A leucine in a surface loop offers a binder two kinds of grip: a backbone that can pair with a strand, and a greasy side chain to lean against. It lies at the heart of this site on a TIGR01244 family sulfur transferase from Alphaproteobacteria. All structures and binding effects described here were computed, and none was measured at the bench.

The target sequence, possibly one domain of the protein: MDIRPITPDFAASPQISVADVATAAAQGYRTLICNRPDGEEPGQPDWAAIEAAAKAAGMETFFLPVSNAVGLTLDTVEGFEAALANAPKPVLAYCRSGTRSTMAWGVASASTTDPDTLVEAASKFGYDLNGLRPAMDSRRG

The starting 67-residue minibinder: MKKSLAEIRQEILKKHFGDKPESFTVLIKKEPNEITLLFTFLNDPKLRYAYAYYDLKTGKIRVERHR

Predicted structure:
Amino acid sequence: MDIRPITPDFAASPQISVADVATAAAQGYRTLICNRPDGEEPGQPDWAAIEAAAKAAGMETFFLPVSNAVGLTLDTVEGFEAALANAPKPVLAYCRSGTRSTMAWGVASASTTDPDTLVEAASKFGYDLNGLRPAMDSRRG
Amino acid sequence: MKKSLAEIRQEILKKHFGDKPESFTVLIKKEPNEITLLFTFLNDPKLRYAYAYYDLKTGKIRVERHR
């Protein structure tokens, strides 16, 4: 399991297994967000199985899929923003590589956090959010 | 008859960005007659992102590229 703690409150991960969920809960993660649509790759665990394990471990769960065919929608940004504001921390989000999860986090967080801070935090784990600065700026009014 | 967001995204990519190996899209604004999409390009040092303005009534595309 390869958890990437972007901030004290938020971590991104590549695809996790059902078994990884208990490990994440033992490490203190209180909320699990899935950003990966079901069926992207053979052998990918279904969200239903991951969610069941997370709930059994006492985590709150959110299914906010980000499809590469569509990209990041306003509904998904708002859902991620609500989860970051209201769900128990720290939050773990996953997709295939962690990239979509980190992108969604960065855009959703920009309403309350300076984009420079978000870009710097993500860059420490190899996630380059610089191309999303216009989207982050649009969240700041 | 209405185009889906996925179809609009693919049309813009095909017409304006060709063979970019990887892109990610954010819907940043939705108005009654126009949507604004942000495209990012992970492996292009000369084109970091672009805005695309899609007219929902006519299908016209305007693109604004940024390094």

That leucine is the target's L72, and the binder's first strand paired with its backbone. The binder's first helix lay against the same loop, while its second and third strands reached the target helix bearing G131, L132, P134 and A135. Below, residues numbered 66 and up are the target's, and lower numbers are the binder's. A script chose the mutations, applying each set to the current lead, initially the starting design.

The first variant changed T to R at position 25, I to F at 28, K to Q at 30 and L to Y at 38. T25 made a backbone bond to L72, I28 touched A135, K30 grazed L74, and L38 met L132, P134 and A135. The set was predicted to be very damaging, with no reliable binding arrangement. Two new rings near A135 may have crowded the interface.

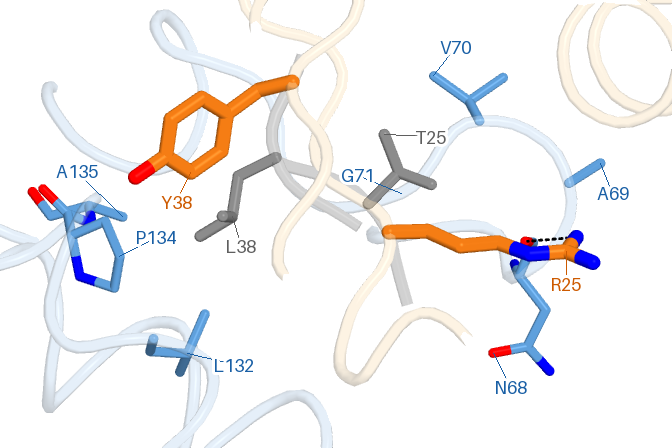
L to Y at 38 and T to R at 25 near target V70, G71, P134 and A135, with old side chains gray, new ones orange and target residues blue. Dashes in these pictures mark polar contacts in a single prediction; the description keeps to bonds found in a majority of the models.

Next came R to K at position 9, P to N at 21, T to V at 25 and T to I at 40. R9 bonded to the N68 backbone and touched A69 and V70, P21 had no lasting partner, T25 paired with L72, and T40 met G131 and L132. These mutations were expected to hurt. The binder's placement became uncertain, leaving the cause unclear.

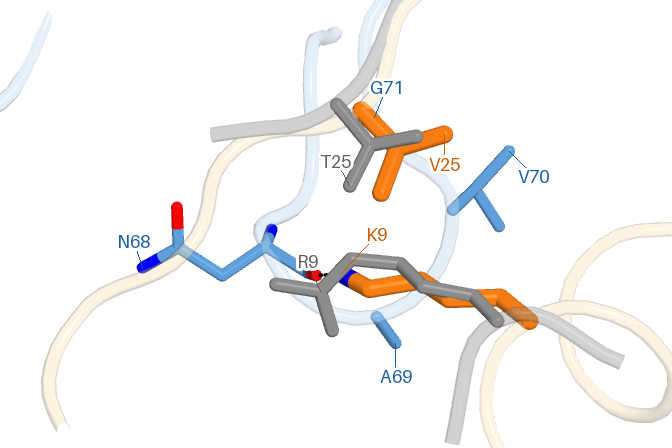
R to K at 9 and T to V at 25 beside target N68 through G71.

Another variant paired R to W at position 9 with F to W at 24. R9 held the target loop, and F24 nestled among V66, G71, L72 and M103. The modelled interface deteriorated sharply, and no dependable pose emerged. Tryptophan may be too large for the hollow that phenylalanine filled.

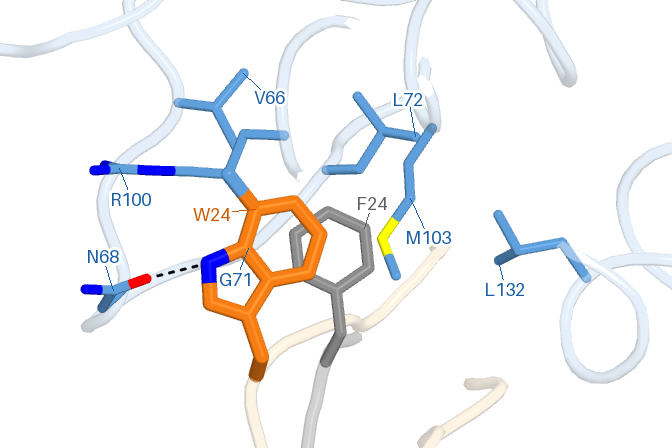
F to W at 24 among target V66, L72, M103 and L132.

L to K at position 47 was tried with Y to W at 51. L47 made no regular contact, while Y51 rested on P134. The pair was predicted to be advantageous and became the current lead. K47 formed a salt bridge with D128, W51 stayed on P134, and F24 traded G71 for L132. Prolines stack well on aromatic rings, so the broader ring, the charge pair or both may have contributed.

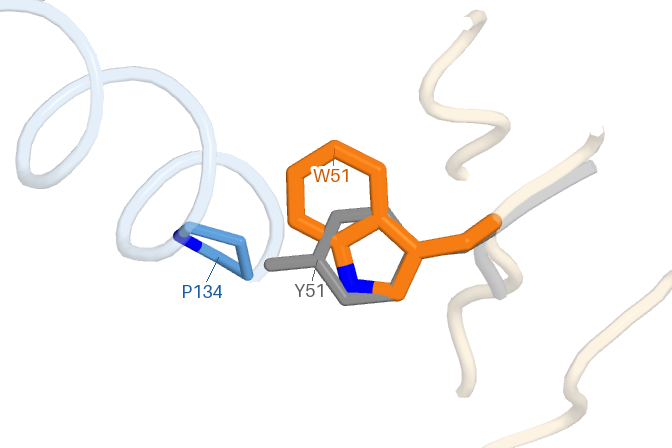
Y to W at 51 beside target P134.

The following variant changed F to T at position 24, V to I at 26, K to H at 30 and L to E at 42. F24 sat in its hollow, V26 touched L72 and A135, and K30 and L42 only brushed L74 and M103, respectively. This was expected to hurt badly, and the binder found no convincing position. Threonine probably left much of the hollow empty.

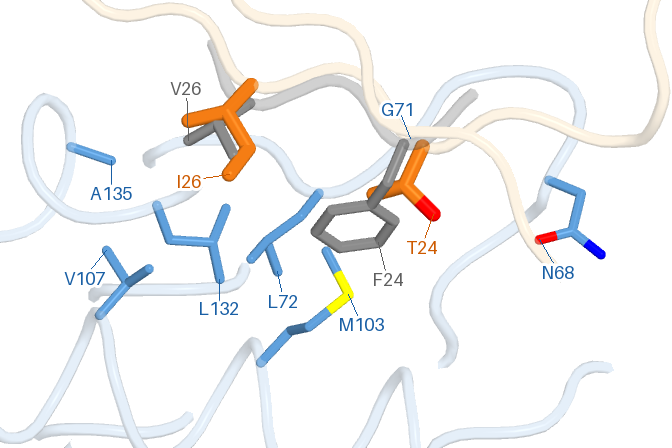
F to T at 24 and V to I at 26 near target L72, M103 and A135.

F to Y at position 24 came with I to L at 28, altering the ring in the hollow and a side chain on A135. The prediction was severe damage. Y24 kept only M103, L28 touched T73 instead of A135, and R9 lost A69. Modest as they look, a hydroxyl in a greasy space or a relocated branch may have shifted the strand.

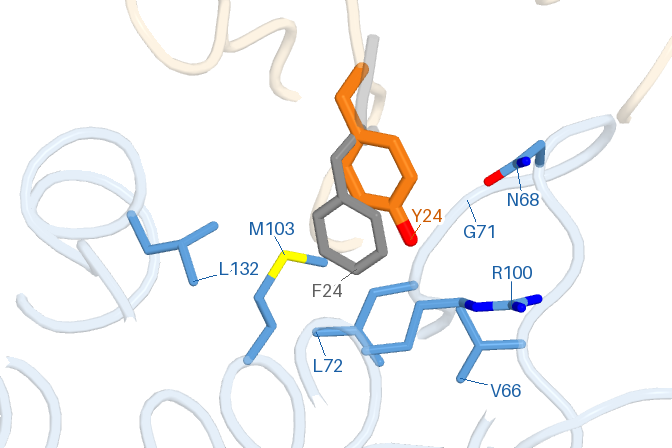
F to Y at 24 among target V66, L72, M103 and L132.

Then came R to T at position 9, V to L at 26, L to D at 38 and W to F at 51. R9 gripped the loop, V26 spanned L72 and A135, L38 covered P134 and A135, and W51 lay on P134. The modelled interface deteriorated greatly, with no trustworthy pose. Aspartate is one suspect, since burying a charge against nonpolar residues is costly.

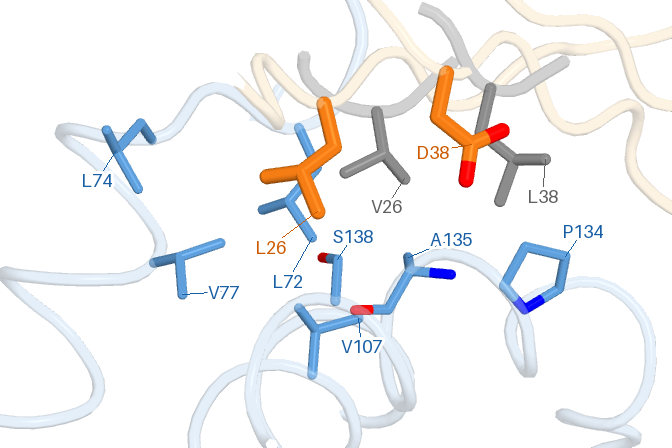
V to L at 26 and L to D at 38 near target L72, P134 and A135.

One variant combined R to H at position 9, F to K at 24, L to A at 27 and Y to H at 49. Besides the loop contact and the hollow, these affected L27, which paired with L72 and touched L74, and Y49, on P134. They were predicted to be highly damaging, leaving the binding mode unresolved. Lysine seems ill suited to the oily hollow, though any of the four could share the blame.

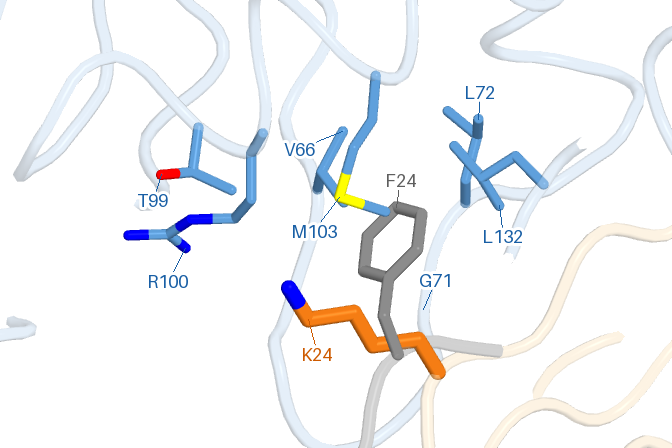
F to K at 24 among target V66, L72, R100 and M103.

E to A at position 22 accompanied I to Y at 28. E22 had no settled partner, and I28 touched A135. The pair was expected to hurt considerably. A22 remained free, Y28 merely skimmed L74, and F24 swapped L132 for G71. Although R9 gained a bond to the A69 backbone, tyrosine apparently could not reproduce isoleucine's fit.

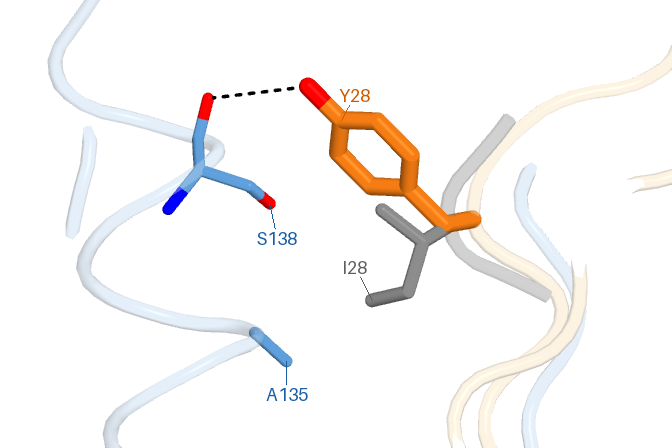
I to Y at 28 beside target A135 and S138.

The next pair was E to L at position 22 and K to Y at 47, replacing the unengaged glutamate and the lysine bridged to D128. The modelled interface deteriorated. Neither new residue held the target, so losing the salt bridge is a plausible cause.

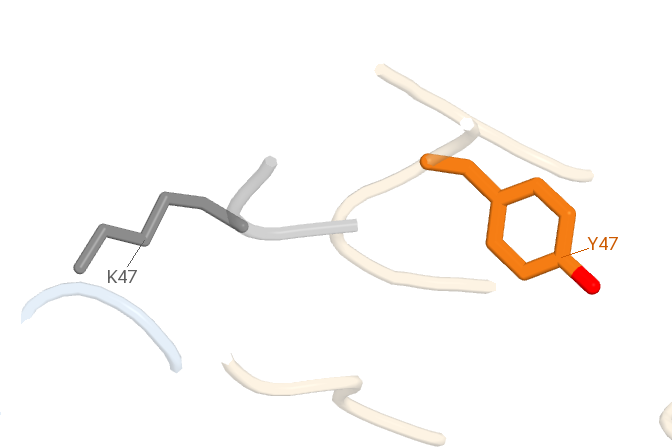
K to Y at 47, with the old binder laid onto the new pose and no target residue near enough to draw.

A to L at position 6 was combined with F to M at 24, L to V at 27 and Y to F at 49. A6 touched A69, F24 filled the hollow, L27 reached L74, and Y49 met P134. Heavy damage was predicted. L6 and F49 kept their partners and R9 bonded to A69, but V27 lost L74, and M24 touched only G71 and M103. A flexible methionine may be a poor substitute for a flat ring.

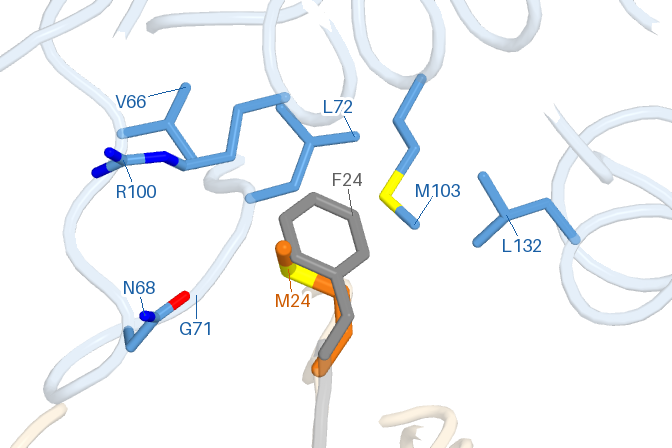
F to M at 24 among target V66, G71, L72 and M103.

F to E at position 24 and K to N at 47 replaced the ring in the hollow and the partner of D128. This was expected to hurt severely, and no credible pose was found. A carboxylate among hydrophobic side chains was the likelier problem.

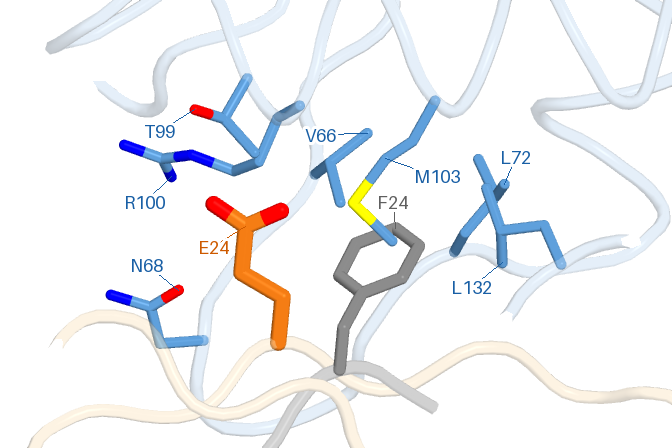
F to E at 24 among target V66, L72, R100 and M103.

S to M at position 23 arrived with L to Y at 27. S23 had no consistent contact, while L27 paired with L72 and touched L74. The modelled interface improved greatly, making this the current lead. Y27 kept the pairing, lay along V70 through T73 and hydrogen-bonded to the V70 backbone. R9 and T40 gained bonds to the A69 and G131 backbones, and F24 regained G71, though L5 lost V70. Since M23 stayed unengaged, tyrosine is the likelier contributor, its ring covering the loop and its hydroxyl able to anchor there.

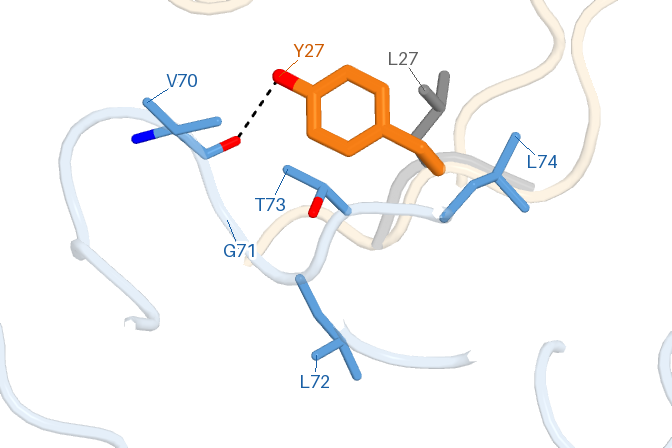
L to Y at 27 along target V70 through L74.

F to H at position 41 and K to N at 47 followed. F41 scarcely reached G131, and K47 by now only brushed N130. The mutations were predicted to be tolerated, with little net change, and were not kept. H41 had no stable contact, N47 touched N130, and L5 recovered V70. The earlier salt bridge appeared dispensable in this lead.

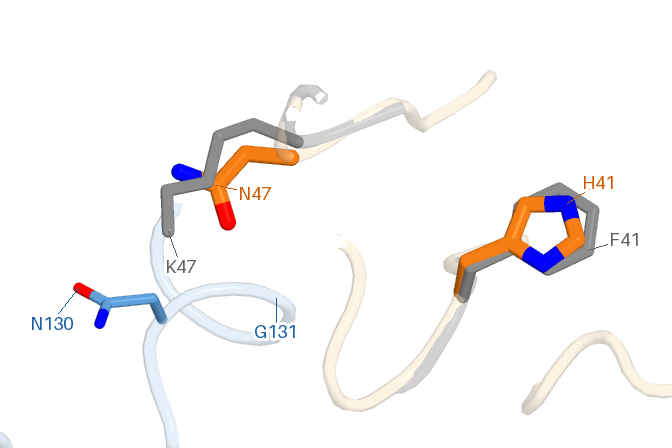
K to N at 47 and F to H at 41 beside target N130 and G131.

A further variant changed Y to H at position 27, L to F at 38, L to N at 42 and N to W at 43. Y27 covered the loop, L38 met P134 and A135, L42 touched M103, and N43 grazed D128. The set was predicted to be strongly damaging. F38 and W43 both reached G131 and L132, but H27 kept only T73 and the backbone pairing, and N42 let go. F24, V26 and T40 also lost packing, suggesting that the added bulk disturbed a better fit.

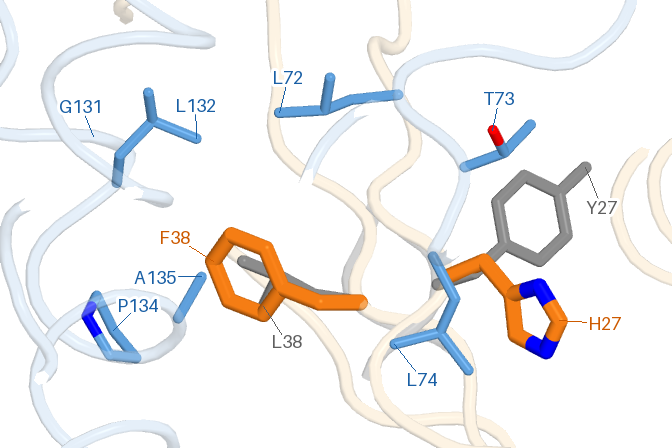
Y to H at 27 and L to F at 38 near target L72, T73, L132 and P134.

S to T at position 4 was tried with A to L at 6, P to K at 21 and L to M at 42. S4 and P21 lacked steady partners, A6 brushed A69 and V70, and L42 touched M103. The combination was expected to help and became the current lead. L6 settled onto A69 and V70, M42 spanned M103, G131 and L132, and L5 picked up T73, while T4 and K21 stayed free. Longer nonpolar side chains probably filled gaps, although L6 had also appeared in an unfavorable combination.

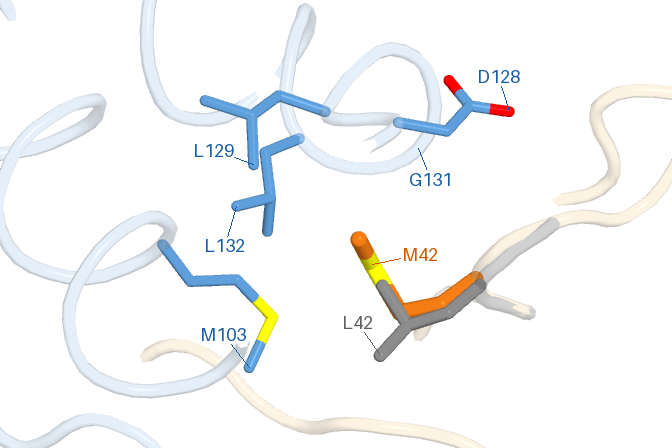
L to M at 42 near target M103, G131 and L132.

V to G at position 26 went with K to Y at 30. V26 bridged L72 and A135, whereas K30 hardly met L74. The modelled interface deteriorated steeply, and the pose became unreliable. Glycine removes the packing side chain and tends to loosen strands, which could explain the loss.

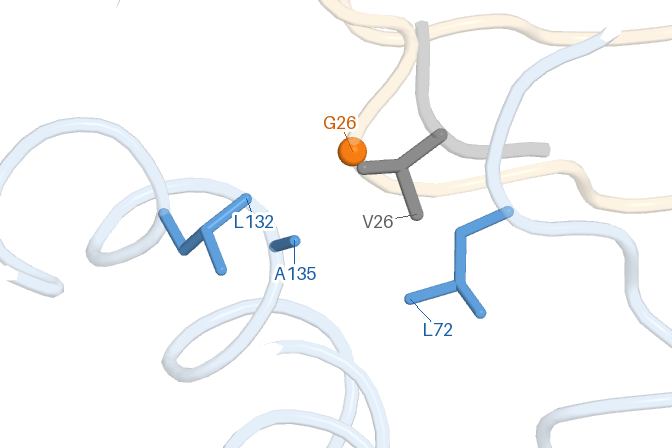
V to G at 26 near target L72, L132 and A135, with the variant laid onto the earlier design's pose.

The best design thus carried T4, L6, K21, M23, Y27, M42, K47 and W51. Its interface was confidently modelled and predicted to be far better than the starting one.

Its sequence: MKKTLLEIRQEILKKHFGDKKEMFTVYIKKEPNEITLLFTFMNDPKKRYAWAYYDLKTGKIRVERHR

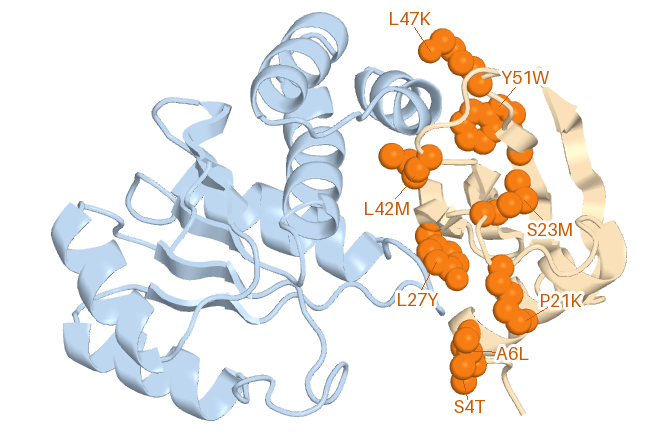
The whole final complex, with the target pale blue, the binder pale orange and side chains that differ from the start as orange spheres.

For this target, the predictions favor a strand that pairs with the L72 backbone through binder positions 25 and 27. They favor phenylalanine at 24 for the hydrophobic hollow, compact branched residues at 26 and 28 against A135, and tyrosine at 27 along the loop. Leucine at 6 and arginine at 9 suit A69 and V70. Threonine at 40 bonds to G131, methionine at 42 reaches M103 and L132, and leucine at 38 joins aromatic rings at 49 and 51 around P134.

The predictions argue against replacing F24, whether with larger, smaller or charged residues, and against rings at 28 and 38, charge at 38, or giving up R9 or V26. Because every variant changed several positions, these preferences remain inferences from combinations.